# Mutating a minibinder against a bacterial universal stress family protein

The target is a universal stress family protein from bacteria.

Target sequence: MEKSILVAISDSASSRAVLDCVETLFLNDKEVKITLCHIFRQPSASSELMGKKFTAKETKRREAILLDARARIVNWGGDPARIHTLLAAEPYPTVADGIIDQQKKYHYDIIVIGRKKMSKAEEFVMGDASVRLVRAIEDASILVVKTRQK

Starting binder: SLKKIILSLDKDGKKLKVKAIKEDGSEKEIELNASGNIDNVAVSISDDGIIVVEFEANDFYVEMYRYVKS

Predicted complex (target, then binder):
Amino acid sequence: MEKSILVAISDSASSRAVLDCVETLFLNDKEVKITLCHIFRQPSASSELMGKKFTAKETKRREAILLDARARIVNWGGDPARIHTLLAAEPYPTVADGIIDQQKKYHYDIIVIGRKKMSKAEEFVMGDASVRLVRAIEDASILVVKTRQK
Amino acid sequence: SLKKIILSLDKDGKKLKVKAIKEDGSEKEIELNASGNIDNVAVSISDDGIIVVEFEANDFYVEMYRYVKS
Repeated sequence: MEKSILVAISDSASSRAVLDCVETLFLNDKEVKITLCHIFRQPSASSELMGKKFTAKETKRREAILLDARARIVNWGGDPARIHTLLAAEPYPTVADGIIDQQKKYHYDIIVIGRKKMSKAEEFVMGDASVRLVRAIEDASILVVKTRQK
Repeated sequence: SLKKIILSLDKDGKKLKVKAIKEDGSEKEIELNASGNIDNVAVSISDDGIIVVEFEANDFYVEMYRYVKS
């Protein structure tokens, strides 16, 4: 049975644990499709006035991050035909809202996100995306990946 | 509402299955096929019907969440 997996890639290097998880859990399964997704929260209605060049530069930078992540997974043995990239560029209120929108547009069986080590108090104050996703998405499993502390 | 959770890990520690069975008999299943060992598997259910499966693999730790509509 073919599984479709959405993998949330941040615009920083903090996605290492998420990509390690993909390598370990999903690359052995030839029935898996992987979509590497970045949510680019664009400025609202004022973006046309201030920053077509800025928005184009940020779009290209974020596309390069996705392509680098794909290249890394292919280098680890991922099938290039089953690893896709998706830049979702909309004025989303939060990253979680962007992920929820992707789930509405296309069904994913598994959604993988990364998380820094945070206390439960920090999670409550910071509005952890995993909490929002779990409460909003009934038809997928949410995998929250953390790095082991050493 | 949820009737039963069946958790299984194969003898090599590489294939983890989680099956949720609702009281109406419907089932949801996820299977993970790891290249490394999966260990320290724990499962719990929150009062609001969220299944949480925690496990370790290689250098990372996973919390897997699934909402089961009552």

None of these binders has been made or assayed, so all structures and outcomes are computed predictions.

1. What do F60Y and M64R do to the binder's sixth strand? Phe60 lies against target Asp20, Cys21, Thr24, Leu25 and Val145, and Met64 against target Ser141 and Leu143. By the score, this design is far inferior to the start, which remains the running best. It cannot be placed reliably on the target. A hydroxyl or a charge may be unwelcome on these partly nonpolar patches.

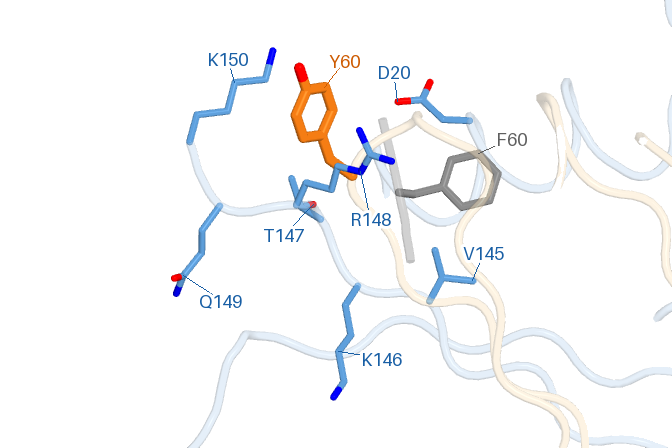
F60Y is overlaid on the earlier pose, old side chain gray and new orange, with target residues including Asp20, Val145 and Arg148 in blue. These views use one predicted model apiece and draw its polar contacts as dashes; the text counts only contacts that most of the models share.

2. How does the binder respond to I38V and I50L? Its loop residue Ile38 grazes target Leu25, while Ile50, on the fifth strand, rests on target Val134. The result is far inferior to the running best. Val38 has no lasting contact, Leu50 still meets target Val134, and binder Arg66 gains a hydrogen bond to the backbone of target Ala140. These small shifts do not explain so large a drop.

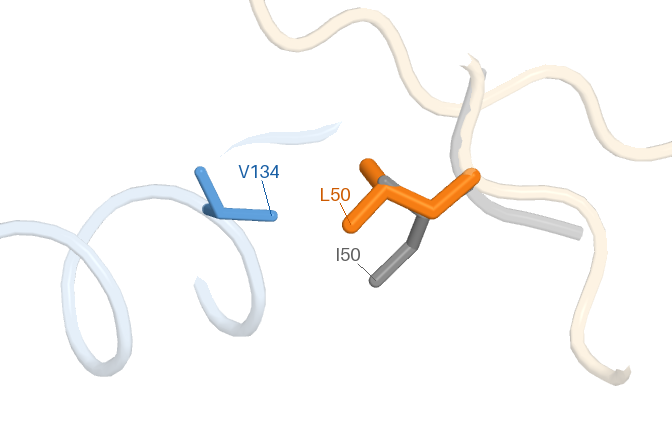
I50L is shown beside target Val134.

3. What follows from F55I, where the fifth strand's Phe55 leans on target Leu25? The score rates it far inferior. Ile55 makes no consistent target contact. Binder Ala34 and Ser35 gain contacts, but Glu31 loses target Lys3 and Phe60 loses target Val145. The ring probably supplies reach that the shorter, branched isoleucine lacks.

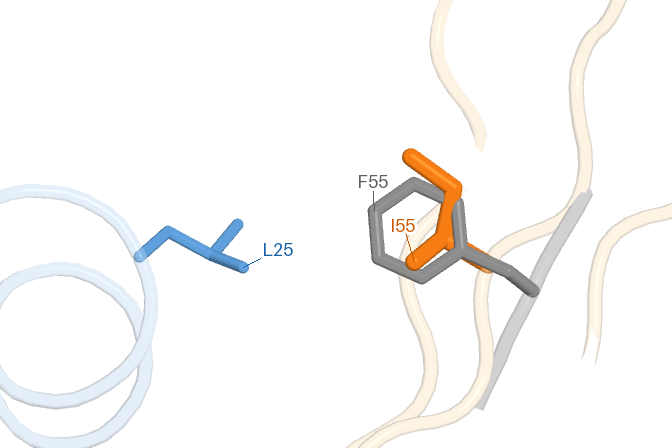
F55I appears with target Leu25.

4. How do F60G and E63K fare together? Binder Phe60 covers the patch around target Leu25, and Glu63, on the same strand, forms salt bridges with target Arg115 and Lys146 and a backbone hydrogen bond with Val144. This design is inferior by the score. Gly60 only brushes target Lys146, while Lys63 keeps the backbone bond and pairs with target Glu123. Losing the ring, the original salt bridges or both is the likely cost.

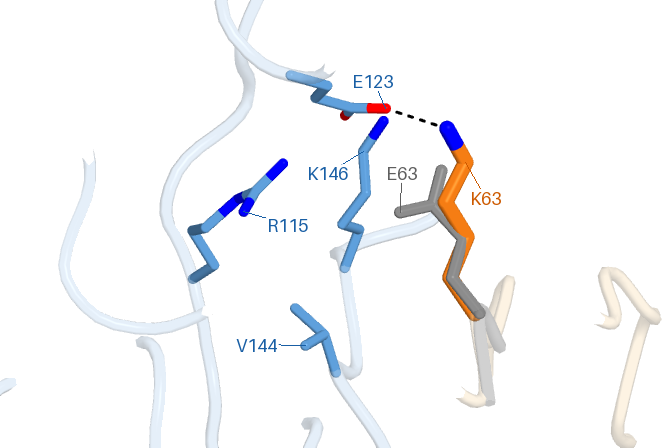
E63K is drawn among target Arg115, Glu123, Val144 and Lys146.

5. What about A34E with E63P? Binder Ala34, in a loop, lightly touches target Thr24, Leu25 and Asn28, and Glu63 makes the salt bridges and backbone bond just described. The pair is far inferior to the running best, and no dependable bound arrangement emerges. Proline lacks an amide hydrogen and may disrupt strand pairing with the target, though Glu34 could also contribute.

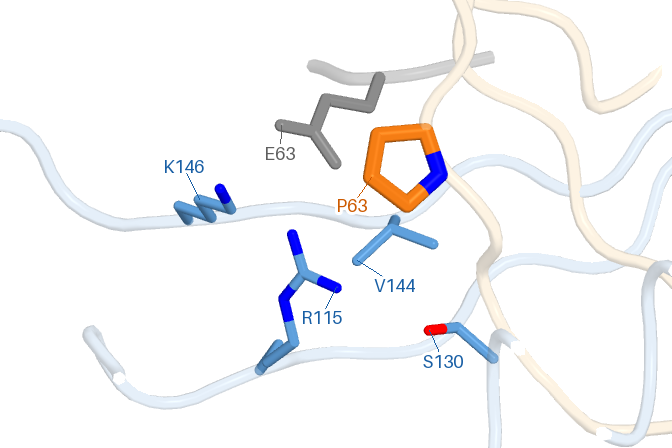
E63P is overlaid on the earlier pose near target Arg115, Ser130, Val144 and Lys146.

6. What is the effect of Y65F? Tyr65, on the binder's sixth strand, sits against target Val134 and Val144 and pairs its backbone with target Ile142. The score is essentially unchanged, and the mutation is not kept. Phe65 preserves all these contacts, suggesting that the hydroxyl adds little.

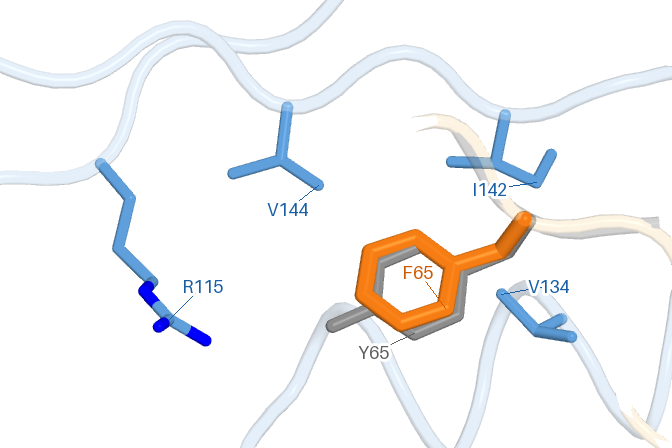
Y65F is shown with target Arg115, Val134, Ile142 and Val144.

7. Where do D59N and M64K lead? Binder Asp59, in a loop, shares a backbone hydrogen bond with target Arg148, and Met64 touches target Ser141 and Leu143. The design comes out far inferior, with no trustworthy placement on the target. As in design 1, a positive charge replaces Met64, which hints that this site prefers a nonpolar side chain, although neither design isolates that change.

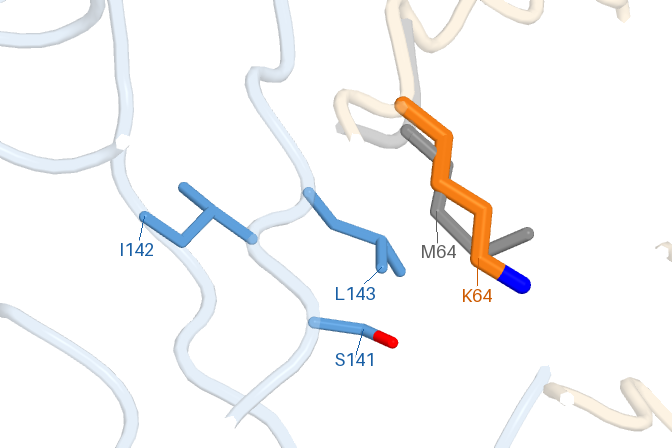
M64K appears beside target Ser141, Ile142 and Leu143.

8. What happens with Y67N, where the sixth strand's Tyr67 rests on target Glu138? It is about level with the running best, which is still the start. Asn67 keeps that contact and bonds to the backbone of target Val134, while binder Arg66 loses its hydrogen bond to target Ser141. The gains and losses may cancel.

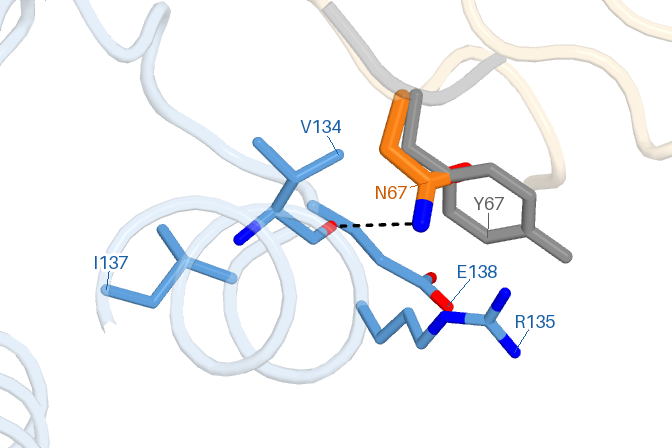
Y67N is drawn with target Val134, Arg135, Ile137 and Glu138.

9. How does S35K compare? Ser35, in a binder loop, hydrogen-bonds to the backbone of target Thr24. This design is superior by the score and becomes the running best. Lys35 retains the backbone-to-backbone bond, lies along target Leu27 and Asn28, and bonds to the backbone of target Trp76. Its longer side chain probably reaches surface that serine cannot.

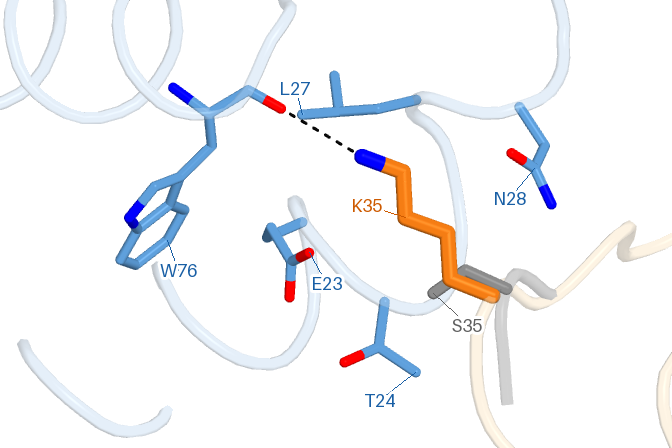
S35K is shown among target Glu23, Thr24, Leu27, Asn28 and Trp76.

10. What comes of adding D59K and Y61A? Binder Asp59 pairs its backbone with target Arg148, and the sixth strand's Tyr61 both pairs with and leans on target Lys146. The combination is superior to the running best, and both mutations carry forward. Lys59 and Ala61 keep those contacts, and binder Asp39 gains a salt bridge to target Arg148. Removing a nearby negative charge may favor that bridge, but neither mutation can be credited alone.

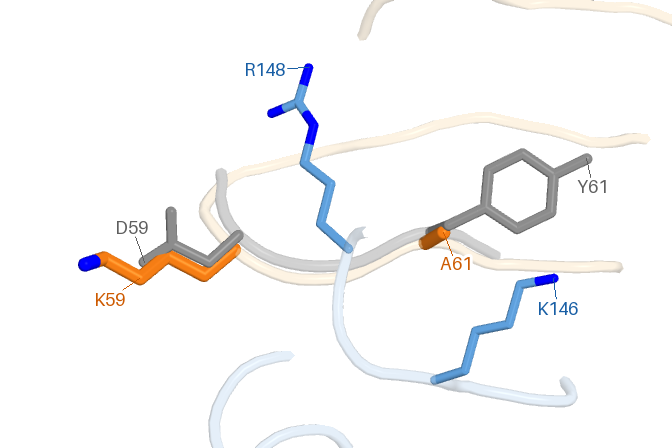
Y61A and D59K appear with target Lys146 and Arg148.

11. What do I30V and G36A change? Ile30, on the binder's third strand, contacts target Ile110, and loop residue Gly36 skims target Thr24. By the score the design is superior, so it takes over as the running best. Val30 and Ala36 touch the same partners as before, and the contacts offer little explanation. Alanine might steady the loop, or valine might fit more comfortably.

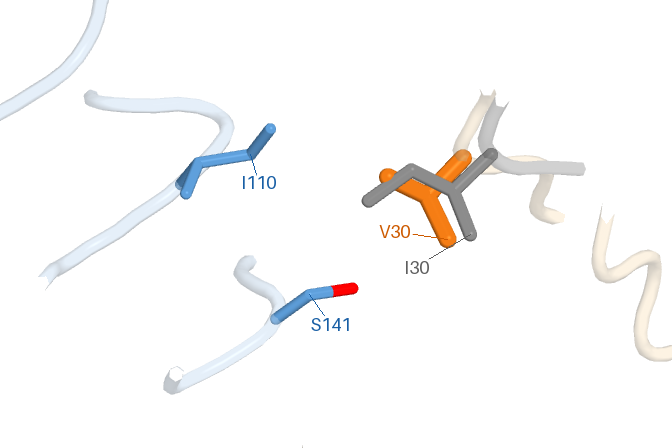
I30V is drawn beside target Ile110 and Ser141.

12. How does Y67S fare? In the running best, binder Tyr67 lies against target Val134, Arg135 and Glu138. The score hardly moves, and tyrosine stays. Ser67 touches only target Glu138, so the ring's extra contacts seem to count for little here.

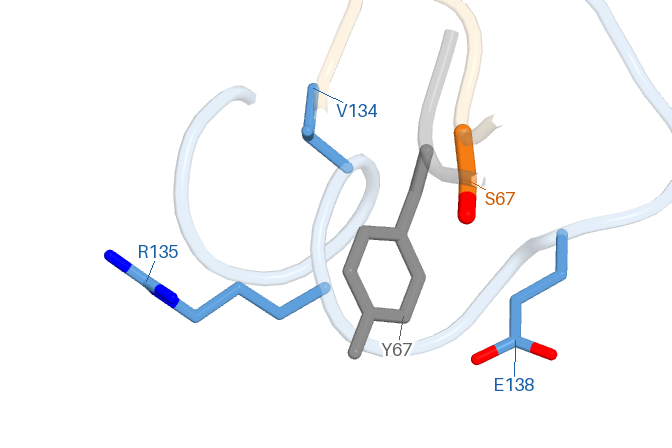
Y67S is shown with target Val134, Arg135 and Glu138.

13. What if A34P accompanies Y67S? Binder Ala34 now hydrogen-bonds through its backbone to target Asn28, and Tyr67 has the contacts just described. Together they are far inferior to the running best. Pro34 loses that bond and only grazes the target, Ser67 keeps just target Glu138, and binder Asp48 loses its salt bridge to target Arg135. Since Y67S alone is tolerated, the proline or the combination is probably responsible.

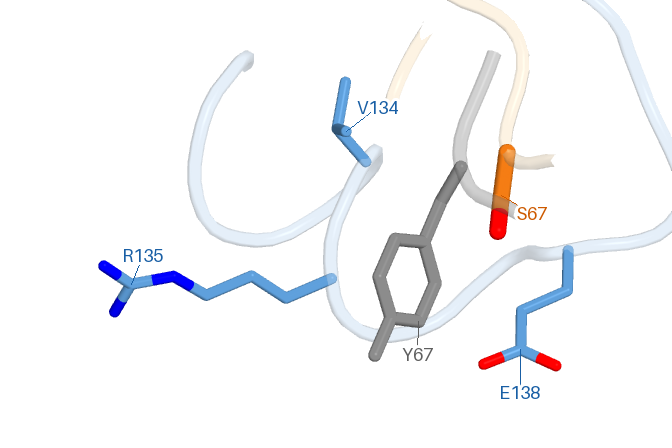
Y67S in this double mutant appears near target Val134, Arg135 and Glu138.

14. How does A34P behave alongside N58G? Binder Ala34 bonds to target Asn28, while loop residue Asn58 hydrogen-bonds to target Thr24 and, through its backbone, to target Arg148. The design is roughly equal by the score and is not adopted. Gly58 keeps only the backbone bond. Pro34 and binder Val62 settle against target Leu25 as binder Phe55 and Phe60 leave it, a repacking that may offset the lost bonds.

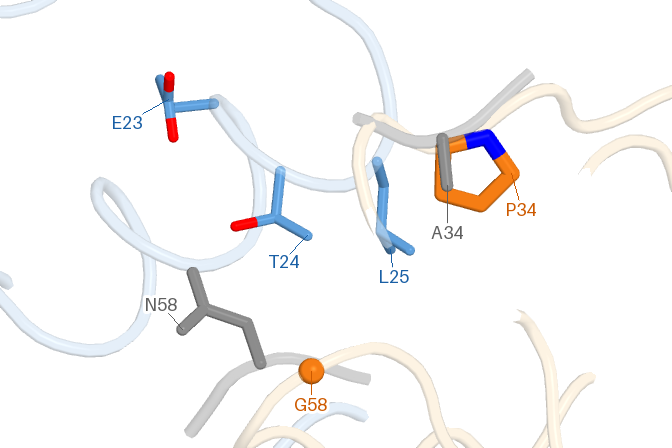
A34P and N58G are drawn with target Glu23, Thr24 and Leu25.

15. And what of A34P with D48E? Binder Ala34 has its bond to target Asn28, and Asp48, in another loop, lies against target Arg135 in a salt bridge. This pairing proves far inferior by the score. Pro34 meets target Leu25, and Glu48 keeps the bridge but loses the close packing. Design 13 also disturbs this charge pair, so its geometry may matter, though the proline's share is unresolved.

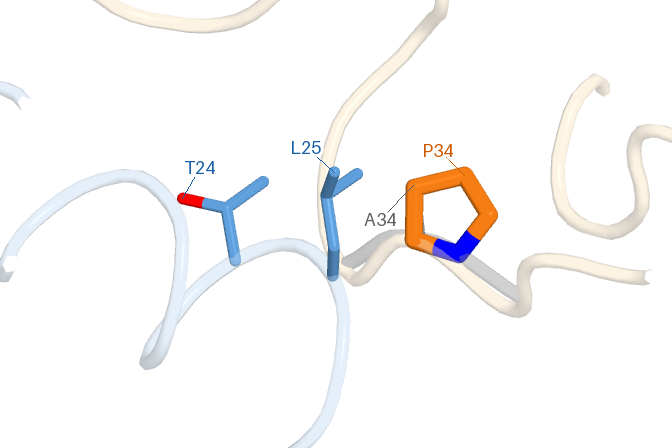
A34P is shown beside target Thr24 and Leu25.

16. What does E56L do? Glu56, on the binder's fifth strand, rests against target Arg148 and forms a salt bridge with it. The design is on a par with the running best and does not replace it. Leu56 keeps the packing without the charge, and binder Lys35, Asp39 and Glu63 also lose salt bridges. These charge pairs may contribute little, perhaps because water competes for them.

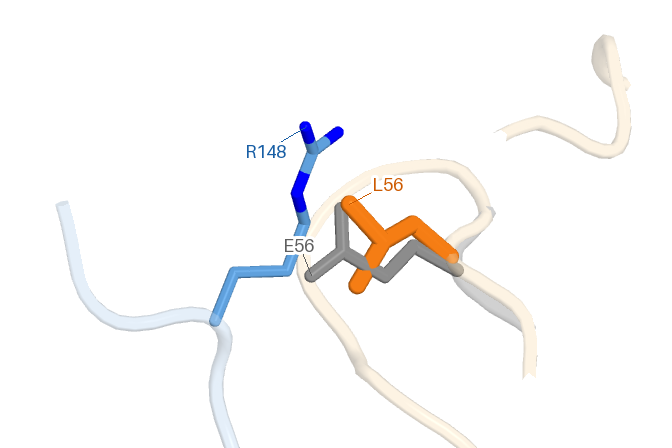
E56L appears next to target Arg148.

The best design overall is design 11, which carries I30V, S35K, G36A, D59K and Y61A. It is far superior to the start by the score, and its interface is predicted with confidence.

Final binder: SLKKIILSLDKDGKKLKVKAIKEDGSEKEVELNAKANIDNVAVSISDDGIIVVEFEANKFAVEMYRYVKS

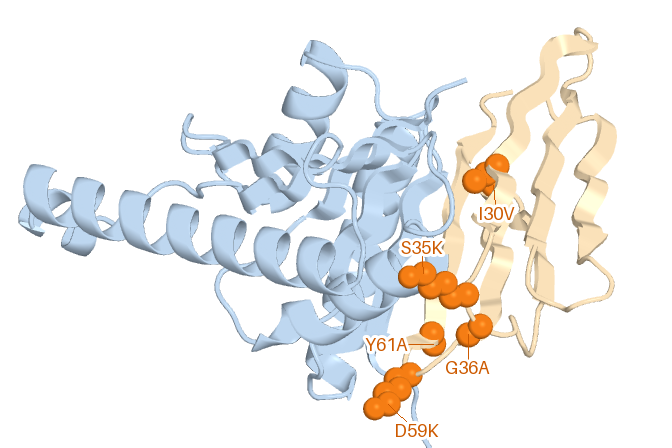
The whole final complex is shown with the target pale blue, the binder pale orange and the side chains that differ from the start as orange spheres.

The predictions favor a binder whose backbone at positions 59, 61, 63 and 65 pairs with target Arg148, Lys146, Val144 and Ile142. Around that strand, they favor phenylalanine at binder position 55 and probably at 60, with either tyrosine or phenylalanine at 65. Lysine at 35 is the one gain traced to a single mutation, while Lys59 with Ala61, and Val30 with Ala36, are favored as pairs. Positions 56 and 67 tolerate the single changes tried.

The clearest mutation to avoid is F55I. With less certainty, because the mutations come in pairs, the predictions also argue against a positive charge at binder position 64, proline or lysine at 63, changing Ile38 and Ile50 together, and combining Pro34 with Ser67 or Glu48.